Target, a GIY-YIG domain-containing protein from the Terrabacteria group: MIDTLHYVYIVRCKDDTLYTGYTTNVERRVAMHNAGKGARYTRARLPVVLMMSWQFASKGDALRTEYALKRYPRSQKLRLLASPDLLTQAMSVTDCTLE

Starting binder, an antibody Fv: VH: QVQLQESGPGLVKPSQTLSLTCSFSGFSLSSDGFVAGWIRQPSGKGLEWLAHIYASDNTNYNPSLKSRLTISKDTSKNQVSLKITSVTAADTAVYFCAHIDLMSFYFDYWGQGTLVTVSS VL: DIQMTQSTSSLSASVGDRVTITCRASQSINKRLNWYQQKPGKAVKLLIYYASKLQSGVPSRFSGSGSGTDYTLTISSLQQEDFATYFCQQNLSDAWTFGQGTKLEIK

In silico complex, binder last:
Amino acid sequence: MIDTLHYVYIVRCKDDTLYTGYTTNVERRVAMHNAGKGARYTRARLPVVLMMSWQFASKGDALRTEYALKRYPRSQKLRLLASPDLLTQAMSVTDCTLE
Amino acid sequence: QVQLQESGPGLVKPSQTLSLTCSFSGFSLSSDGFVAGWIRQPSGKGLEWLAHIYASDNTNYNPSLKSRLTISKDTSKNQVSLKITSVTAADTAVYFCAHIDLMSFYFDYWGQGTLVTVSS
Amino acid sequence: DIQMTQSTSSLSASVGDRVTITCRASQSINKRLNWYQQKPGKAVKLLIYYASKLQSGVPSRFSGSGSGTDYTLTISSLQQEDFATYFCQQNLSDAWTFGQGTKLEIK
């Protein structure tokens, strides 16, 4: 069985709010959001633009990170977008991609 | 405060499906960050993790048993369930459900366990 | 899978003794290791998480240490209520695994 990589991502919505999600495929998930087939929050605020994603080898670490990031206020999420290394110190991130 | 109680059939015949239910009190399965799972202990042996489920309905299964396991939750009944298909005598064990701390991934609250015997 | 080995299956000791239980992982687990206590008729209890952090409500005579592949649980002065079976568990991978257990018995 091929090991699946896991991602936590942040998108910017049309109303300038930030949304945090989990996926195994960031490109497909963002396309699903913009097709109106994603979360209720993003469907009301289309289009969305990918801002950052973080890669994890463990699904559990990704889901833990998603939970933690969802609790961050916008100002803290913006700090992460400006300094992506902040997350790697606290979580088992294997790679990250700034868009 | 948080209490878990397993419910199971006691006795199951070989080749049948074993169904287990864990009822939670003092904690809602609708809670953000909920994680719970199942562990078993065959007689005279160690503990074996089986599966766990997140509030999002994401799941993880023990790879050696994955083809036979299904974990699910019912938030309206505040229950987590496990099914094991095609049981054999090797599935005879005490079955525990447990709450899992999302941030550190440890089993912080366990049920008392329920014995399931697979016998003709 | 990451295999967890507790090389001692049974250990005899007296009240007041210092007891050390060991656990070895088949690969480095970066302190992603928990210790549990099991007594007959009682719910399993978490003692130590992240190799060395004491769970709330656990007596301070329990401590954990280790890094890489080698981990230990120590009871500094054994009490009557500490006779039980102790398991280590790794949570580095999504396929969580336990050691075989070490039964601590009265000498």

The starting site centers on the target helix carrying Lys59, Gly60, Leu63, Arg64 and Tyr67. CDR-H2 meets Lys59 and Leu63, CDR-H3 lies across Gly60, Arg64 and Tyr67, and CDR-L3 hydrogen-bonds around Ser58, just before the helix. Numbering is sequential along each chain, and residues not marked VH or VL are the target's. All structures and outcomes here are computed predictions, untested by experiment.

Should mutating VH phenylalanine 105 to tryptophan be avoided? Yes, predicted binding drops. In the starting design, the first baseline, VH Phe105 of CDR-H3 rests against Gly60 and Arg64. The mutant cannot be placed reliably, but its larger ring may not fit so close to the helix backbone.

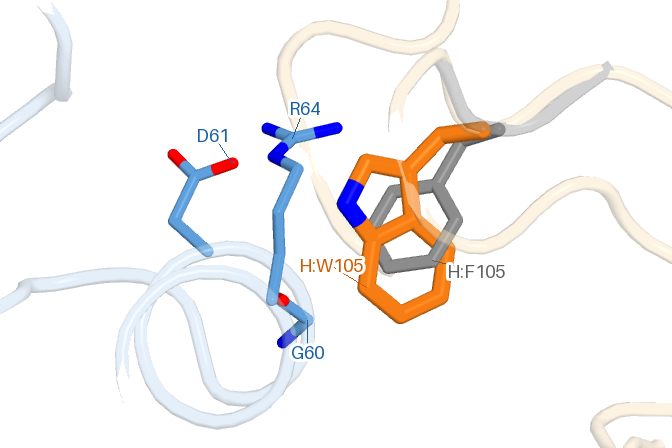
VH phenylalanine 105 (gray) to tryptophan (orange), overlaid on the earlier pose, with target Gly60, Asp61 and Arg64 in blue. Dashes in these pictures mark polar contacts in a single prediction; the text follows the consensus of the predictions, so the two can differ.

Should VH asparagine 60 to tyrosine with VH serine 104 to tyrosine be considered a gain-of-binding design? No, it is predicted to lose binding heavily. VH Asn60 hydrogen-bonds to Lys59, while VH Ser104 only grazes Arg64. No dependable pose emerges with the tyrosines. A lost bond or added bulk could be responsible, and neither mutation can be blamed alone.

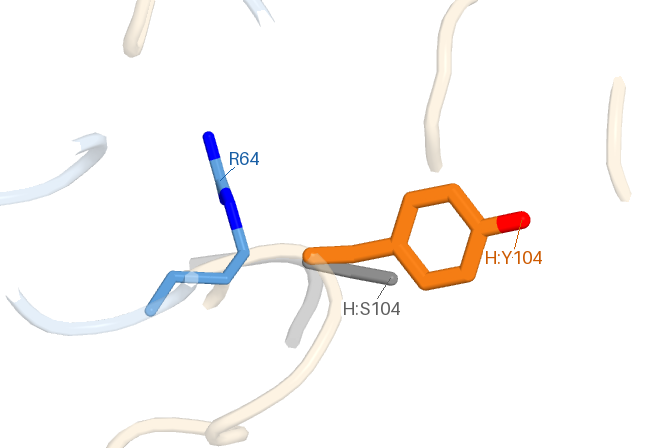
VH serine 104 to tyrosine, overlaid on the earlier pose beside target Arg64.

Is VH glycine 33 to arginine worth making? Probably not; binding is predicted to fall. VH Gly33 in CDR-H1 just brushes Tyr67. Arginine leaves the binding geometry uncertain, perhaps because there is little room for a long, charged side chain.

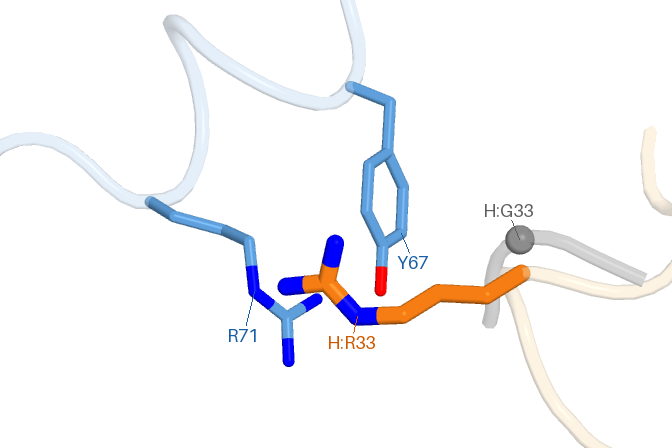
VH glycine 33 to arginine, overlaid on the earlier pose near target Tyr67 and Arg71.

Does VH glycine 33 to serine hurt binding? Yes, it is expected to. Even this small side chain beside Tyr67 leaves the pose unsettled. Since arginine also fares worse, the loop may need glycine's compactness or its backbone freedom.

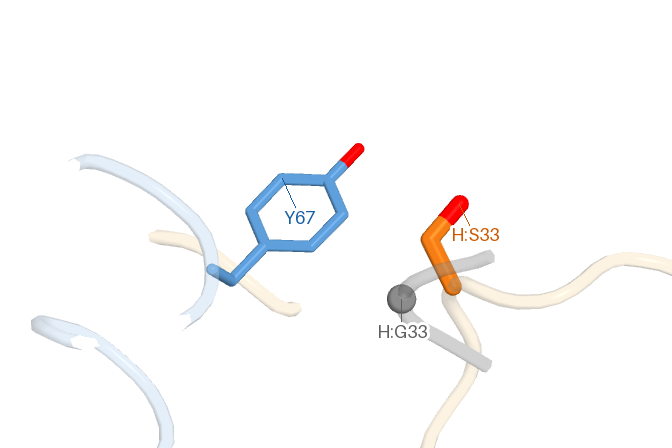
VH glycine 33 to serine, overlaid on the earlier pose near target Tyr67.

Is binding increased, decreased or unchanged by VH serine 104 to arginine? Greatly increased, in the prediction. VH Arg104 still only skims Arg64, though it also reaches Thr94 and Leu98. Elsewhere, VL Tyr50 gains contact with Asp95, and VH Asp32 eases off Tyr67. Such light contacts hardly explain the gain, but a positive charge may suit the target's acidic C-terminal tail. This design becomes the baseline.

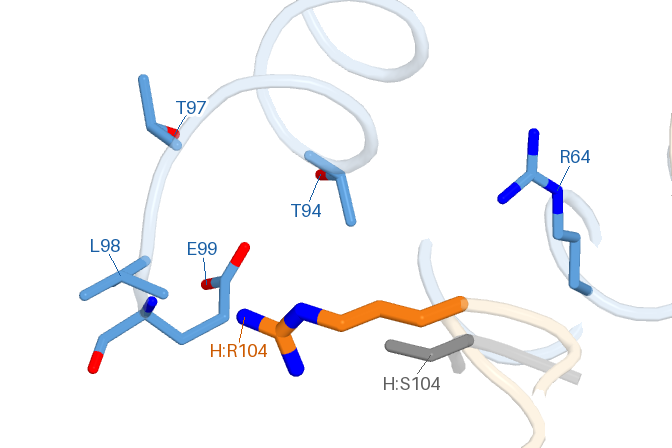
VH serine 104 to arginine, with target Arg64, Thr94, Thr97, Leu98 and Glu99.

Should VL tyrosine 50 to alanine with VL aspartate 94 to threonine be avoided? Yes, modelled binding drops sharply. In the baseline, VL Tyr50 lies against Asp95 and Cys96, while VL Asp94 hydrogen-bonds to Ser58 and the backbone of Lys59 and Gly60. The mutant has no trustworthy pose. Aspartate suits the exposed amides at a helix's start, so losing it may be costly, though this design cannot separate the mutations.

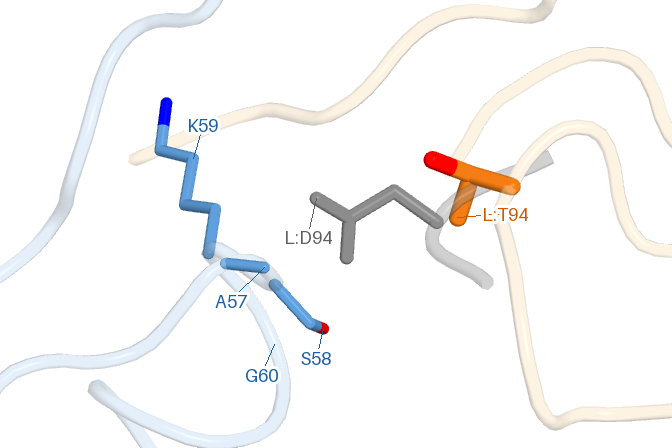
VL aspartate 94 to threonine, overlaid on the earlier pose by target Ser58, Lys59 and Gly60.

Should VH methionine 103 to tryptophan with VL lysine 53 to methionine count as a gain-of-binding design? No, a large loss is predicted. VH Met103 makes a backbone hydrogen bond to Arg64 and nestles against Ala68 and Thr94. VL Lys53 touches Cys96 and bonds to its backbone. The mutant's placement is uncertain; crowding by tryptophan, loss of the lysine's bond, or both could be at work.

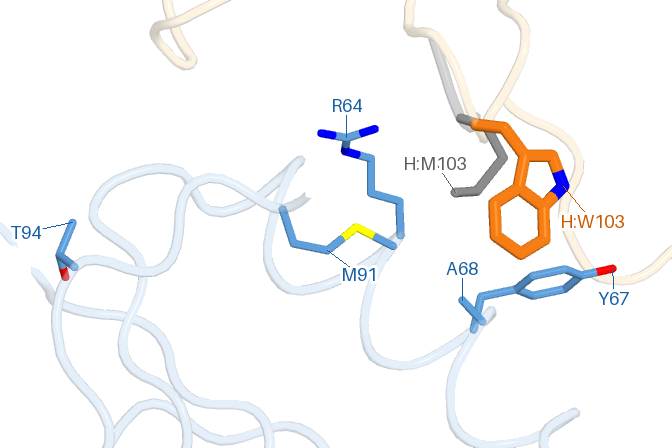
VH methionine 103 to tryptophan, with target Arg64, Tyr67, Ala68, Met91 and Thr94.

Is VH aspartate 32 to serine worth making? Not for binding; little change is expected. VH Asp32 now scarcely meets Tyr67. Serine hydrogen-bonds to Arg71, and VH Met103 picks up Leu98. A bond at the rim may merely replace one to water. The baseline keeps aspartate.

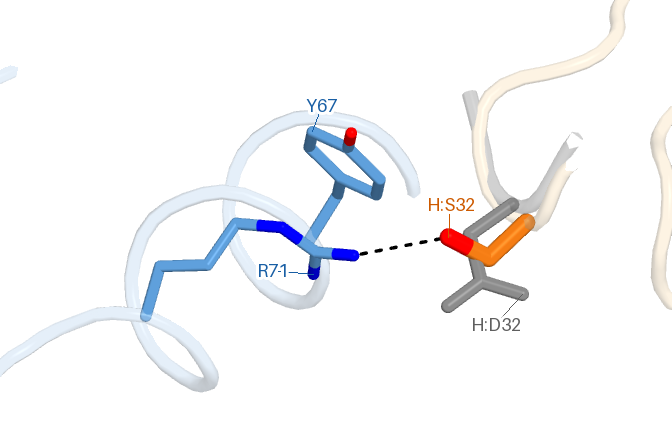
VH aspartate 32 to serine, with target Tyr67 and Arg71.

Does VH tyrosine 54 to leucine hurt binding? Yes, predicted binding suffers badly. VH Tyr54 in CDR-H2 lies on Leu63, and the mutant finds no convincing pose. Leucine is hydrophobic too, so the ring's reach and flat face probably matter.

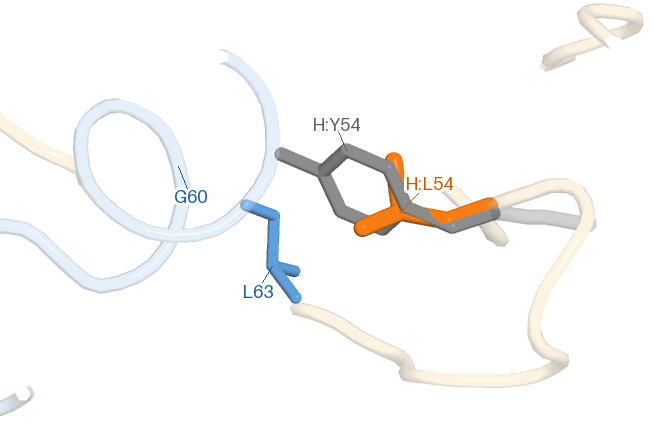
VH tyrosine 54 to leucine, overlaid on the earlier pose by target Gly60 and Leu63.

Does VH leucine 102 to isoleucine leave binding increased, decreased or unchanged? Increased, as computed. VH Leu102 contacts Arg64 and Tyr67, whereas isoleucine keeps only Tyr67. Neighboring VH Met103 now settles against Arg64, and VL Tyr50 leaves Asp95. Branching nearer the backbone may help CDR-H3 seat on the helix. The mutation joins the baseline.

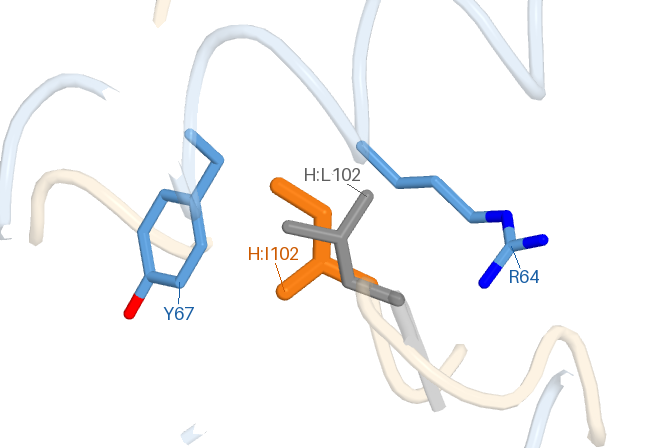
VH leucine 102 to isoleucine, with target Arg64 and Tyr67.

Should VH phenylalanine 105 to leucine with VL leucine 92 to arginine be avoided? No, the pair boosts predicted binding. VH Leu105 retains the ring's contacts with Gly60 and Arg64. In CDR-L3, VL Leu92 only brushes Ser58, but arginine lies against Glu99 and forms a salt bridge with it. Asp95 also gains a salt bridge from VH Arg104 and a hydrogen bond from VL Tyr49, while VL Tyr50 loses Thr94. Charge pairing with the tail plausibly helps, although neither mutation is tested alone. Both enter the baseline.

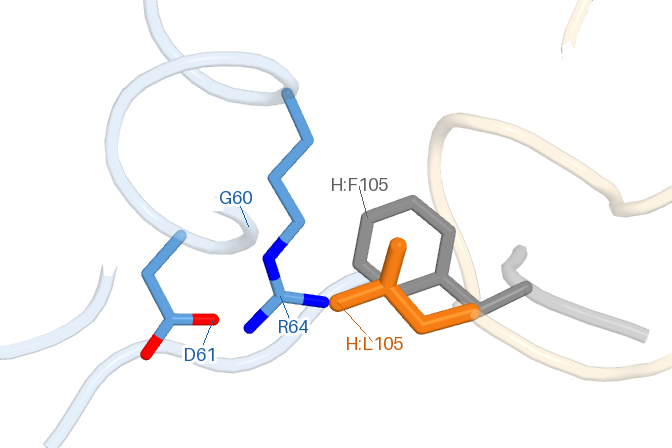
VH phenylalanine 105 to leucine, with target Gly60, Asp61 and Arg64.

Should VH asparagine 58 to glutamate be considered a gain-of-binding mutation? No, it is predicted to be about neutral. VH Asn58 in CDR-H2 rests on Lys59 and Leu63. Glutamate keeps Leu63, reaches Tyr22 and forms a salt bridge with Lys59, but VL Asp94 loses its bond to Ser58. These changes may cancel out, and the baseline stands.

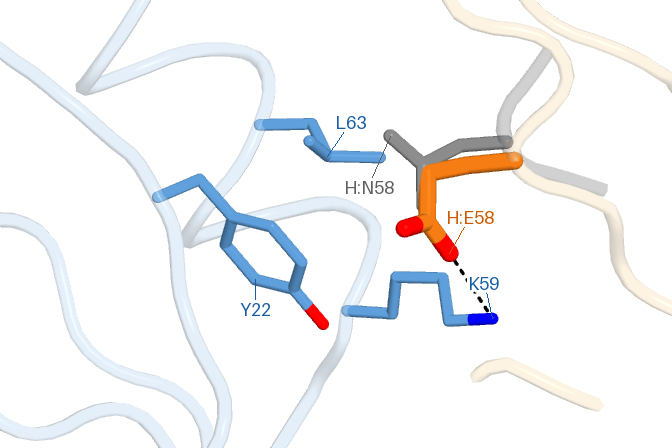
VH asparagine 58 to glutamate, with target Tyr22, Lys59 and Leu63.

Is VH isoleucine 102 to tryptophan worth a try? Probably not; binding is predicted to fall steeply. Isoleucine sits against Tyr67, whereas tryptophan yields no reliable arrangement. With leucine and isoleucine both accommodated, the space seems sized for a medium aliphatic side chain.

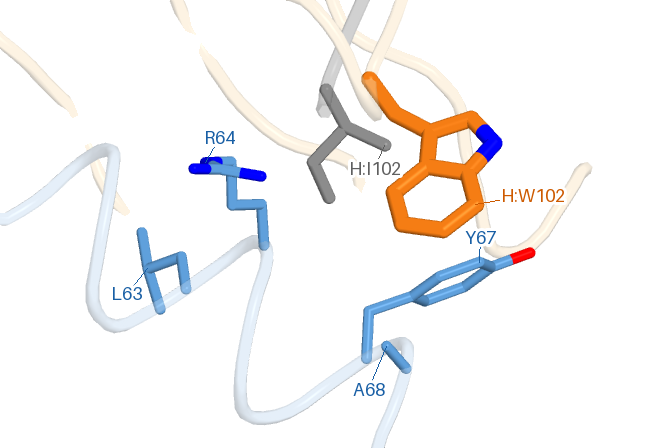
VH isoleucine 102 to tryptophan, with target Leu63, Arg64, Tyr67 and Ala68.

Does VH arginine 104 to tyrosine with VL lysine 53 to leucine hurt binding? Yes, modelled binding weakens. Both original residues form salt bridges with Asp95, and neither replacement keeps a persistent target contact. The binder shifts: VH Met103 loses its backbone bond to Arg64 and its contact with Cys96, and VH Leu105 leaves Arg64. The charges may together steady the pose, but their separate shares are unknown.

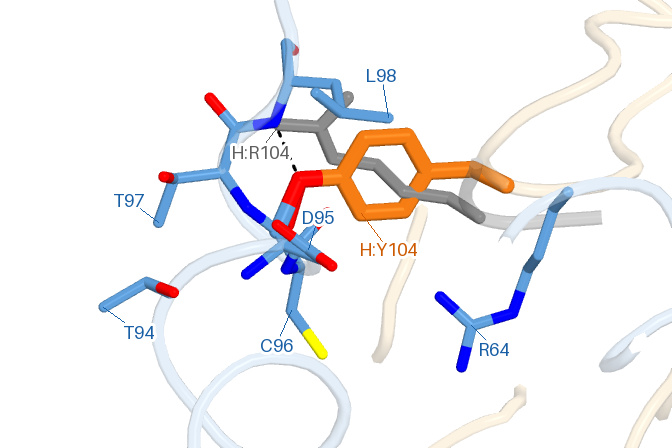
VH arginine 104 to tyrosine, with target Arg64 and Thr94 through Leu98.

Is binding increased, decreased or unchanged by VH aspartate 32 to tryptophan? Greatly decreased, according to the prediction. Where aspartate hardly reaches Tyr67, tryptophan presses on Tyr67, Lys70 and Arg71. VL Tyr50 regains Thr94, but VL Arg92 loses both its packing and its salt bridge with Glu99. Since small serine is tolerated here, bulk at this edge may disturb the opposite one despite adding local contacts.

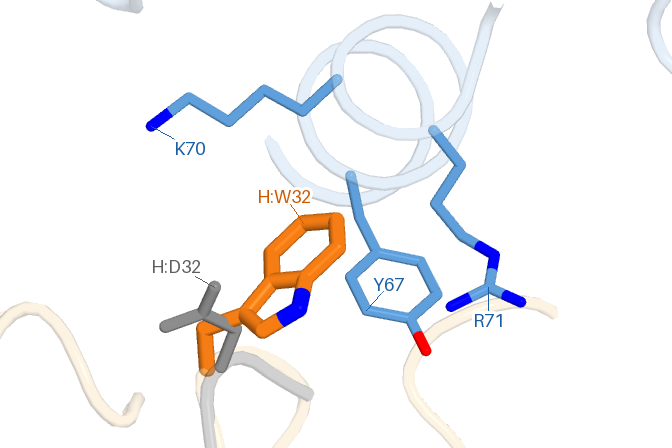
VH aspartate 32 to tryptophan, with target Tyr67, Lys70 and Arg71.

Should VL tyrosine 50 to alanine, by itself, be avoided? Not necessarily; predicted binding is essentially unchanged. This CDR-L2 ring now leans on Thr97, while alanine makes no lasting contact, so the ring appears dispensable. That points to VL aspartate 94 to threonine as the likelier cause of the earlier paired loss, although the baseline has since changed. Tyrosine is retained.

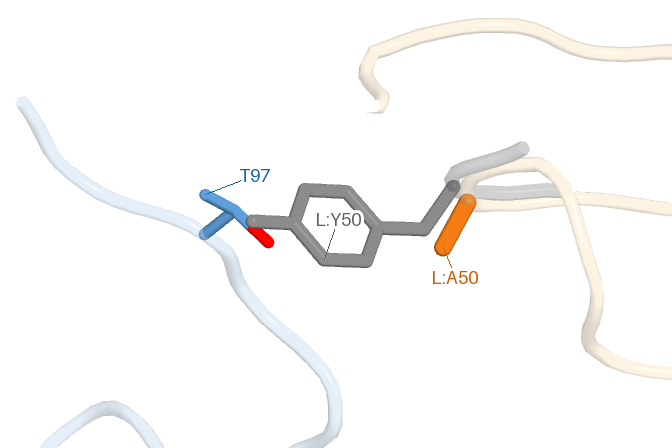
VL tyrosine 50 to alanine, with target Thr97.

The best design overall combines VH leucine 102 to isoleucine, VH serine 104 to arginine, VH phenylalanine 105 to leucine and VL leucine 92 to arginine. It is predicted to bind far better than the start, with a confidently modelled interface.

Its sequence: VH: QVQLQESGPGLVKPSQTLSLTCSFSGFSLSSDGFVAGWIRQPSGKGLEWLAHIYASDNTNYNPSLKSRLTISKDTSKNQVSLKITSVTAADTAVYFCAHIDIMRLYFDYWGQGTLVTVSS VL: DIQMTQSTSSLSASVGDRVTITCRASQSINKRLNWYQQKPGKAVKLLIYYASKLQSGVPSRFSGSGSGTDYTLTISSLQQEDFATYFCQQNRSDAWTFGQGTKLEIK

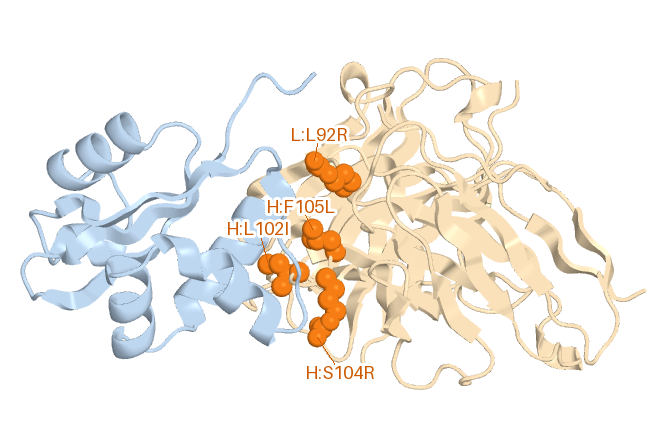
The whole final complex, with the target pale blue, the binder pale orange and side chains that differ from the start as orange spheres.

Along the target helix, the predictions favor medium-sized hydrophobic side chains in CDR-H3: VH Ile102 on Tyr67, VH Met103 around Arg64 and Ala68, and VH Leu105 over Gly60 and Arg64. They also favor keeping aromatic VH Tyr54 on Leu63, glycine at VH 33 and, probably, VL Asp94 as a hydrogen-bond acceptor at the helix's start.

Toward the acidic tail, they favor positive charge, with VH Arg104 and VL Lys53 pairing with Asp95 and VL Arg92 with Glu99. Of these, only VH Arg104 is supported by a single mutation.

There is predicted latitude for serine at VH 32, glutamate at VH 58 and alanine at VL 50. The predictions disfavor removing both charges beside Asp95, and placing tryptophan at VH 32, 102 or 105. Large aromatics at VH 60, 103 and 104 are also suspect, though tested only alongside other mutations.